A minibinder against an SseB family protein

The target is an SseB family protein from Microbacteriaceae, possibly a single domain of it: MTDQPADSAQPATREPSADTLAELHRLNDVCRAEPGNIDAQIALWQAVARLKMWVCINRGTAEAPRPYMISGERGPILCIFSNGEQATETAHSSGLVPATEPVPLFAVPLPEALDWAMSFGEYGVVGVTIDYPRIGAWSPLPNLAQLK

The starting design is a 65-residue minibinder: GKLYIPPFYGAESEEEIEEQLKERLRYAKRKGYNLKDFVFYPPGEKIYKKFSKLFEELKKEVLNE

A model of the two together, with the target as the first chain:
Amino acid sequence: MTDQPADSAQPATREPSADTLAELHRLNDVCRAEPGNIDAQIALWQAVARLKMWVCINRGTAEAPRPYMISGERGPILCIFSNGEQATETAHSSGLVPATEPVPLFAVPLPEALDWAMSFGEYGVVGVTIDYPRIGAWSPLPNLAQLK
Amino acid sequence: GKLYIPPFYGAESEEEIEEQLKERLRYAKRKGYNLKDFVFYPPGEKIYKKFSKLFEELKKEVLNE
């Protein structure tokens, strides 16, 4: 598989371990329980940056992939996912893709994903959210520079 | 370097946003962060206009506690 696959295939060897996913959920639990705890928020995003790949729902084509973003009063926020299952679940539950159909995904490897995500600041993107809505934690886009 | 502080983490009311901002600033002061490096970072213009002045007032208030 190439570094930025354009199609729906998800290589099994790039899925995070169960321990890695459990750590993300534990850190998210701390952040939710302690909204003022900036250190927990930083630790969560450090763990997100230790993922091998960031998965995105593809709203473009195989040749010109475009990541799914949520928007509203808060501005556009880039949606990244820890794994393809979470991305698929969100695409189906949000009505982006019929629940009976495969969801087009692509992945961006770390550390390159950090600069890639920050490049969307040119287009007004204000942040990144992980595993929305199940985790749904988000980071201001410029804070990603601190994860490199 | 600067640390960009969003207005909320799950909060929806104006009162909840203010309280979360205070909690973050108090936490940061207790942990030895330099509050001068904290920059308010709203996701949109409406939130920025509503809370940016309040954020700076809260920084001063927390520094004087």

The site has two main patches. The target's Pro35 to Asp39, a loop running into a helix, faces the binder's first helix. The target's Ala137 to Asn143, mostly strand, faces the binder's first strand and nearby loops, with the target's Arg74 and Val126 also in reach. All structures and binding effects here are computed estimates that only experiments could confirm.

The first variant has lysine in place of Tyr27, a helix residue that lies along the target's Gly36 to Asp39 and hydrogen-bonds to Asn37 and Asp39. The calculation disfavors it and yields no reliable binding geometry. A positive charge near Asp39 apparently cannot replace a broad ring with a hydroxyl.

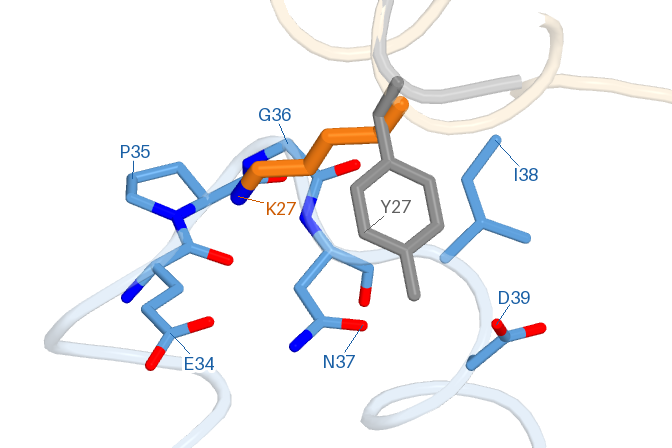
Lysine (orange) in place of Tyr27 (gray), laid onto the earlier pose beside target residues Glu34 to Asp39 (blue). These views use one predicted model apiece and draw its polar contacts as dashes; some don't hold up in repeat predictions, and the text doesn't count them.

Next come leucine in place of Tyr4 and alanine in place of Arg24. Tyr4, on the first strand, rests on the target's Pro140 and Pro142, while Arg24, on the first helix, meets its Gly36 and Ile38. The pair is disfavored, with uncertain placement. Either smaller side chain could cost packing.

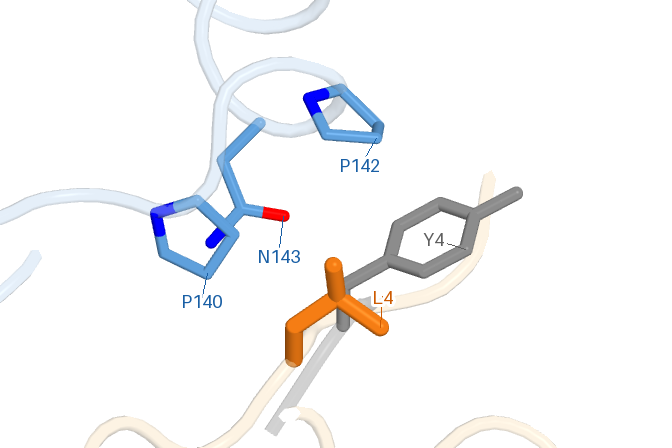
Leucine in place of Tyr4, with the target's Pro140, Pro142 and Asn143.

Another variant puts tryptophan in place of Tyr33, a loop residue that touches and hydrogen-bonds to the target's Asp39. It is disfavored and cannot be positioned with confidence. The larger ring may hold its hydrogen-bond donor in the wrong spot.

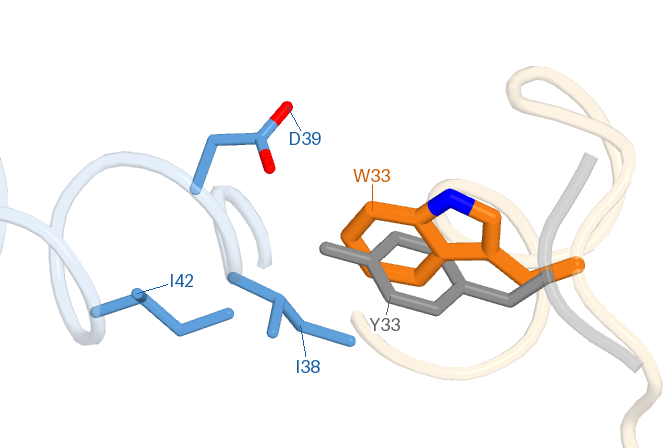
Tryptophan in place of Tyr33, with the target's Ile38, Asp39 and Ile42.

Valine in place of Tyr4 changes only the residue covering the target's two prolines. The calculation disfavors this and settles on no clear pose. Valine suits strands, but probably falls short of the prolines, which stack well against aromatic rings.

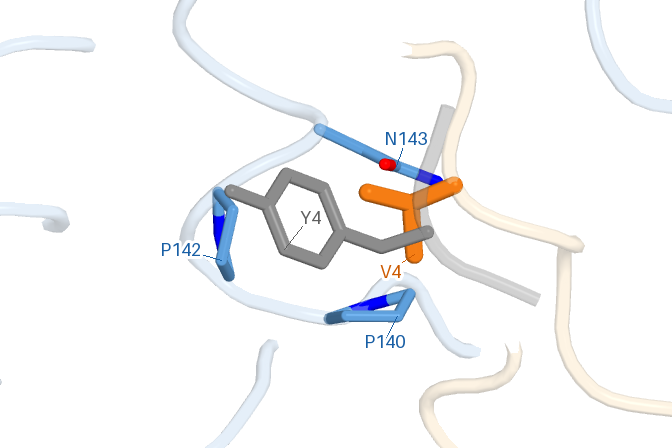
Valine in place of Tyr4, near the target's Pro140, Pro142 and Asn143.

Tyr4 also makes a backbone hydrogen bond to the target's Asn143. Serine in place of Tyr4 is disfavored, leaving the complex uncertain. Serine offers the same backbone and a hydroxyl, so the ring is probably what it lacks.

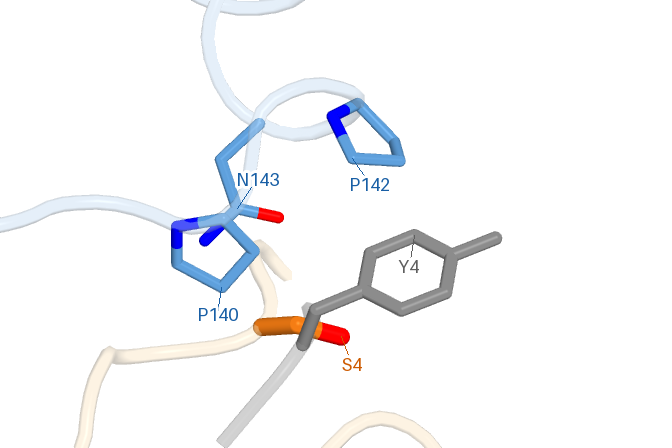
Serine in place of Tyr4, beside the target's Pro140, Pro142 and Asn143.

Three loop mutations follow: isoleucine in place of Pro6, tyrosine in place of Phe8 and arginine in place of Tyr33. Pro6 sits against the target's Trp138 and Pro140, Phe8 has no consistent partner, and Tyr33 bonds to Asp39. The set is disfavored. Without a dependable structure, its cost cannot be divided among them.

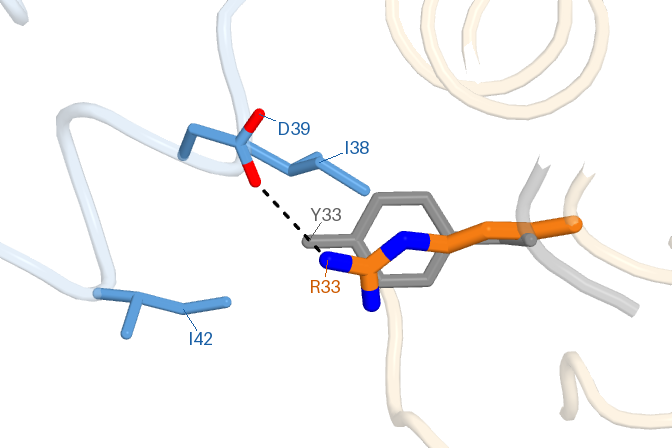
Arginine in place of Tyr33, with the target's Ile38, Asp39 and Ile42.

The next variant has arginine in place of the loosely engaged Phe8 and methionine in place of Tyr27, which covers the target's Gly36 to Asp39. The calculation disfavors it, with no trustworthy pose. Methionine cannot reproduce the tyrosine's hydrogen bonds, though the arginine may also contribute.

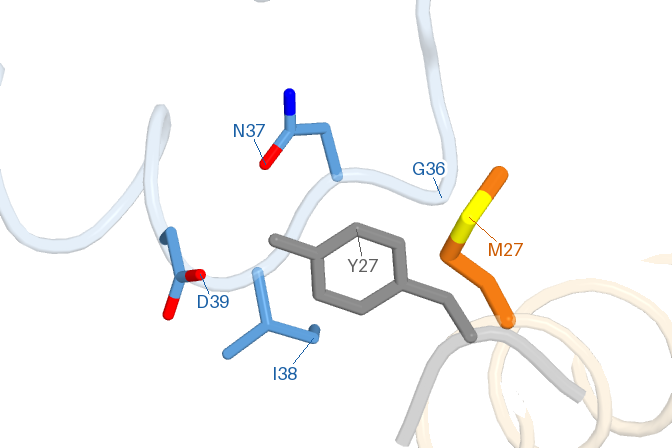
Methionine in place of Tyr27, with the target's Gly36 to Asp39.

Isoleucine in place of Arg24 alters the helix position facing the target's Gly36 and Ile38. This is favored and becomes the best design so far. Ile24 keeps both contacts, and a compact hydrophobic group plausibly suits them better than a flexible, charged one. Elsewhere, the binder's Tyr41 trades packing on the target's Val126 for Arg74, and its Pro43 gains a backbone hydrogen bond with Arg74.

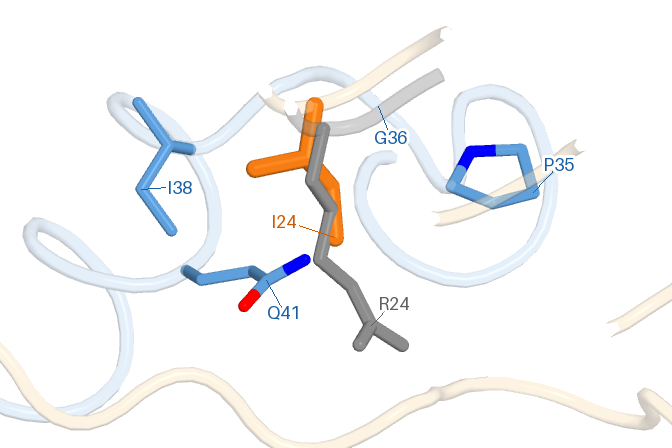
Isoleucine in place of Arg24, with the target's Pro35, Gly36, Ile38 and Gln41.

With Ile24 retained, phenylalanine goes in place of Tyr33, which now touches the target's Ile38 as well as Asp39. The variant is disfavored and its pose unresolved. Only the hydroxyl is removed, suggesting that the bond to Asp39 matters.

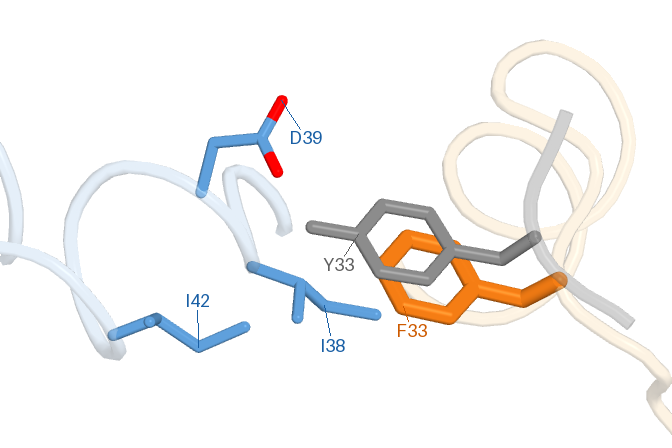
Phenylalanine in place of Tyr33, with the target's Ile38, Asp39 and Ile42.

Another variant combines asparagine in place of both Tyr4 and Tyr33 with tyrosine in place of Pro6. The original residues together touch the target's Trp138, Pro140, Pro142, Asn143, Ile38 and Asp39. The calculation disfavors the combination and cannot place it reliably. Losing rings from both patches is a likely cause.

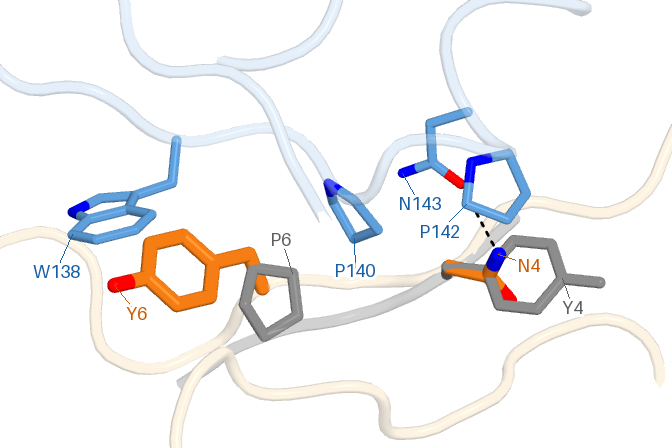
Asparagine in place of Tyr4 and tyrosine in place of Pro6, with the target's Trp138, Pro140, Pro142 and Asn143.

Methionine in place of Tyr33 puts a flexible chain where the ring meets the target's Ile38 and Asp39. It is disfavored, with no firm geometry. As with phenylalanine, hydrophobic contact alone seems insufficient.

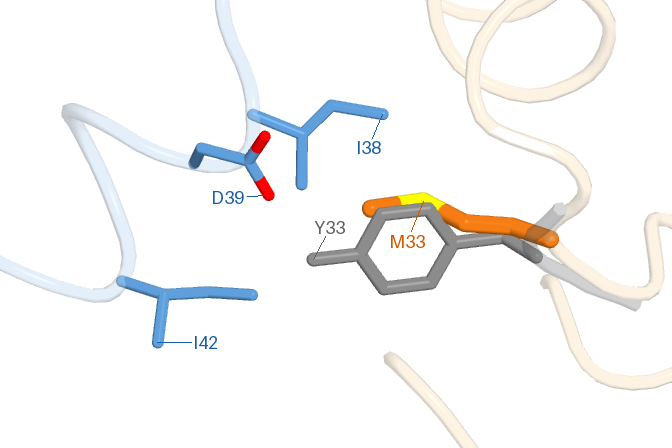
Methionine in place of Tyr33, with the target's Ile38, Asp39 and Ile42.

Lysine in place of Tyr27, opposite the target's Gly36 to Asp39, is now paired with tryptophan in place of Tyr41, a loop residue touching the target's Arg74, Pro140 and Pro142. This is strongly disfavored, and no convincing pose emerges. The lysine was already costly alone, so the tryptophan's share is unclear.

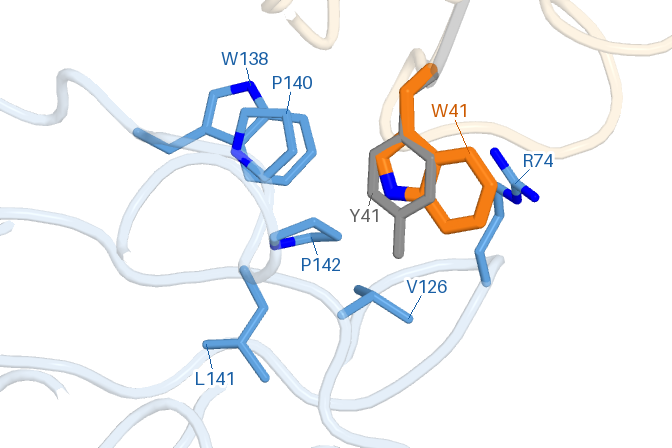
Tryptophan in place of Tyr41, with the target's Arg74, Val126, Trp138 and Pro140 to Pro142.

Next are glycine in place of Tyr4, arginine in place of Tyr9 and glutamine in place of Pro42. Tyr4 covers the target's prolines, loop residue Tyr9 touches its Cys31, Arg32 and Ala137, and Pro42 makes a backbone hydrogen bond to its Arg74. The calculation strongly disfavors the set, leaving its placement unknown. Glycine removes a ring, and the new arginine might repel Arg32.

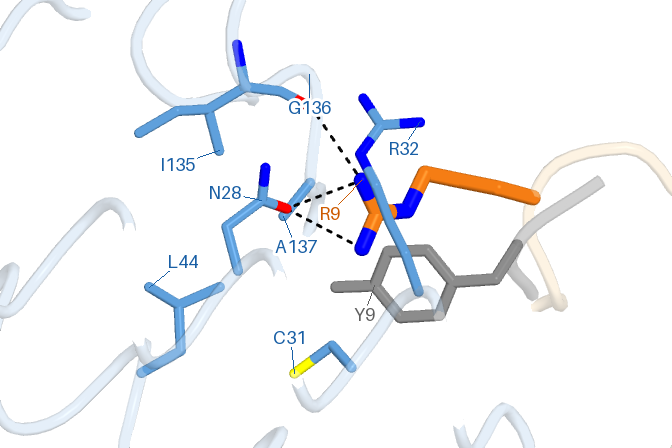
Arginine in place of Tyr9, with target residues including Cys31, Arg32 and Ala137.

Methionine in place of Glu23 changes a helix residue that only grazes the target's Pro35 and Gly36. It is favored and joins Ile24 in the best design so far. Met23 rests against Pro35, whose nonpolar ring probably prefers it to a carboxylate. The binder's Tyr41 shifts from Arg74 back to Val126.

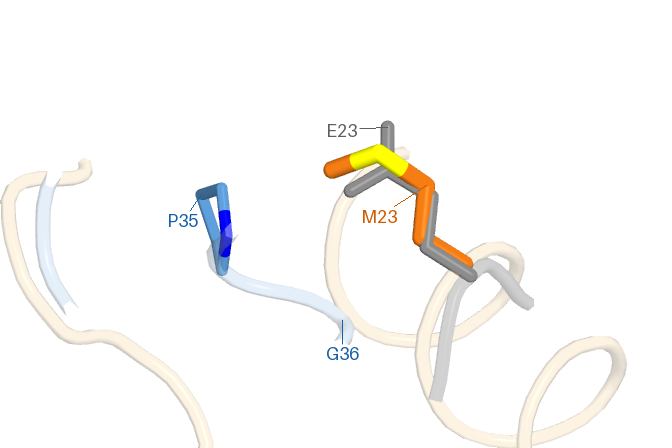
Methionine in place of Glu23, with the target's Pro35 and Gly36.

Valine in place of Pro6, against the target's Trp138 and Pro140, comes with glutamine in place of Tyr48, a second-helix residue without a regular partner. The calculation strongly favors the pair, and both are kept. Val6 retains both contacts, and Gln48 reaches the target's Arg74. The binder's Pro7 and Phe8 gain backbone hydrogen bonds to Trp138, and Tyr9 meets Gly136, while Gln20 leaves Pro35 and Pro42 loses its bond to Arg74. Removing proline may let the loop align with the target's strand, but neither mutation is tested alone.

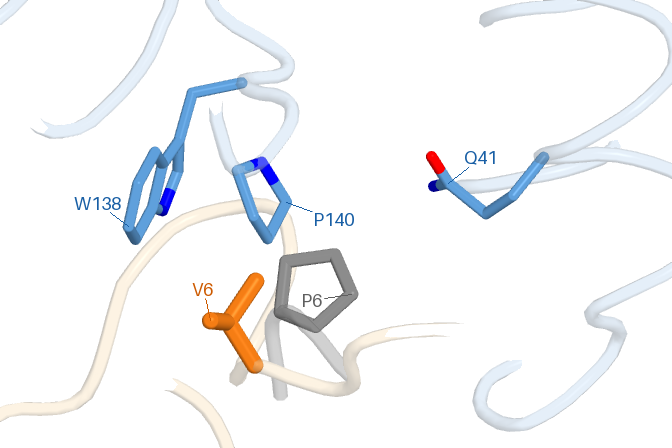
Valine in place of Pro6, with the target's Gln41, Trp138 and Pro140.

On this background, tryptophan again goes in place of Tyr33, still bonded to the target's Asp39. The variant is strongly disfavored and has no reliable pose. Gains elsewhere apparently do not relax the preference for tyrosine.

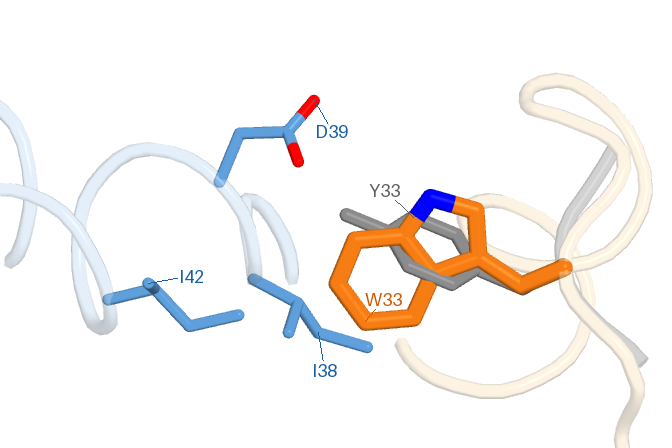
Tryptophan in place of Tyr33, beside the target's Ile38, Asp39 and Ile42.

Another variant has lysine in place of Glu19, asparagine in place of Asp37 and leucine in place of Phe38. Of these binder residues, only Phe38, on the second strand, has a steady partner, the target's Ile38. The set is favored and carried forward. Lys19 and the binder's Asn37 make no lasting contact, and Leu38 only brushes Ile38. The binder's Leu3 now meets Ile38 and its Tyr9 meets Asn28, but the contacts do not clearly explain the gain.

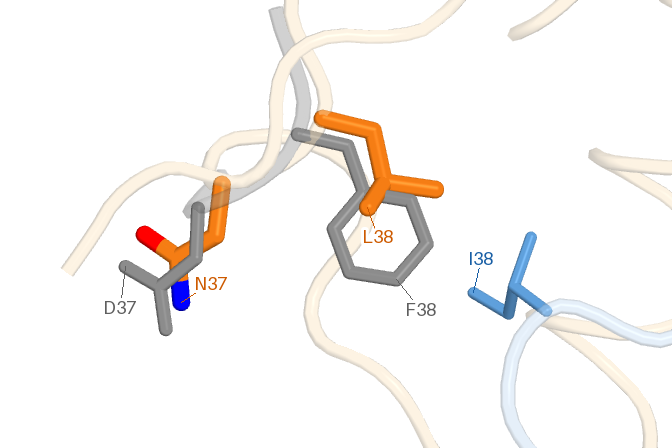
Leucine in place of Phe38 and asparagine in place of Asp37, with the target's Ile38.

Then come arginine in place of Phe8, alanine in place of Met23 and leucine in place of Ile24. Phe8 now touches the target's Gln41 and bonds to the Trp138 backbone, Met23 covers Pro35, and Ile24 meets Gly36 and Ile38. The calculation strongly disfavors the set. Arg8 hydrogen-bonds to the target's Asn28 but sits near its positive Arg32, Ala23 only skims Gly36, and Leu24 keeps just Ile38. The loop's bonds to Trp138 disappear, as do the Leu3 contact with Ile38 and the Tyr9 contact with Asn28. Repulsion and thinner packing probably both contribute.

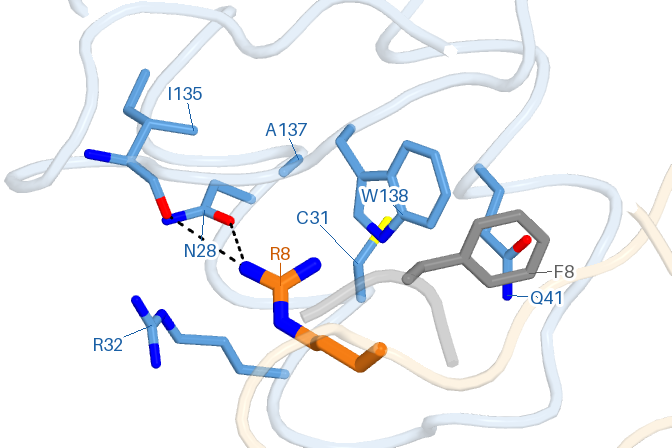
Arginine in place of Phe8, with target residues including Asn28, Arg32, Gln41 and Trp138.

The best design overall carries Val6, Lys19, Met23, Ile24, Asn37, Leu38 and Gln48. It has a confidently predicted interface and is strongly favored over the start: GKLYIVPFYGAESEEEIEKQLKMILRYAKRKGYNLKNLVFYPPGEKIQKKFSKLFEELKKEVLNE

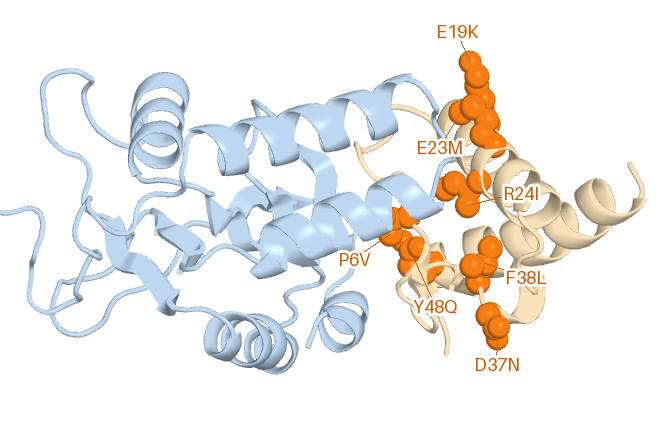
The final complex, with the target pale blue, the binder pale orange and side chains that differ from the start as orange spheres.

For this target, the predictions favor tyrosines at binder position 4, over the target's Pro140 and Pro142, and at positions 27 and 33, hydrogen-bonded to its Asp39. They favor hydrophobic side chains on the first helix, methionine at 23 against the target's Pro35 and isoleucine at 24 against its Gly36 and Ile38. Valine at 6 with glutamine at 48 is favored as a pair, accompanied by backbone bonds to the target's Trp138 and contact with its Arg74. The binder's Tyr9 and Tyr41 also carry the modelled interface, though neither is varied alone. The calculations argue against shrinking Tyr4, giving up the ring and hydroxyl at 27 or 33, and, less certainly, placing positive charge near the target's Arg32.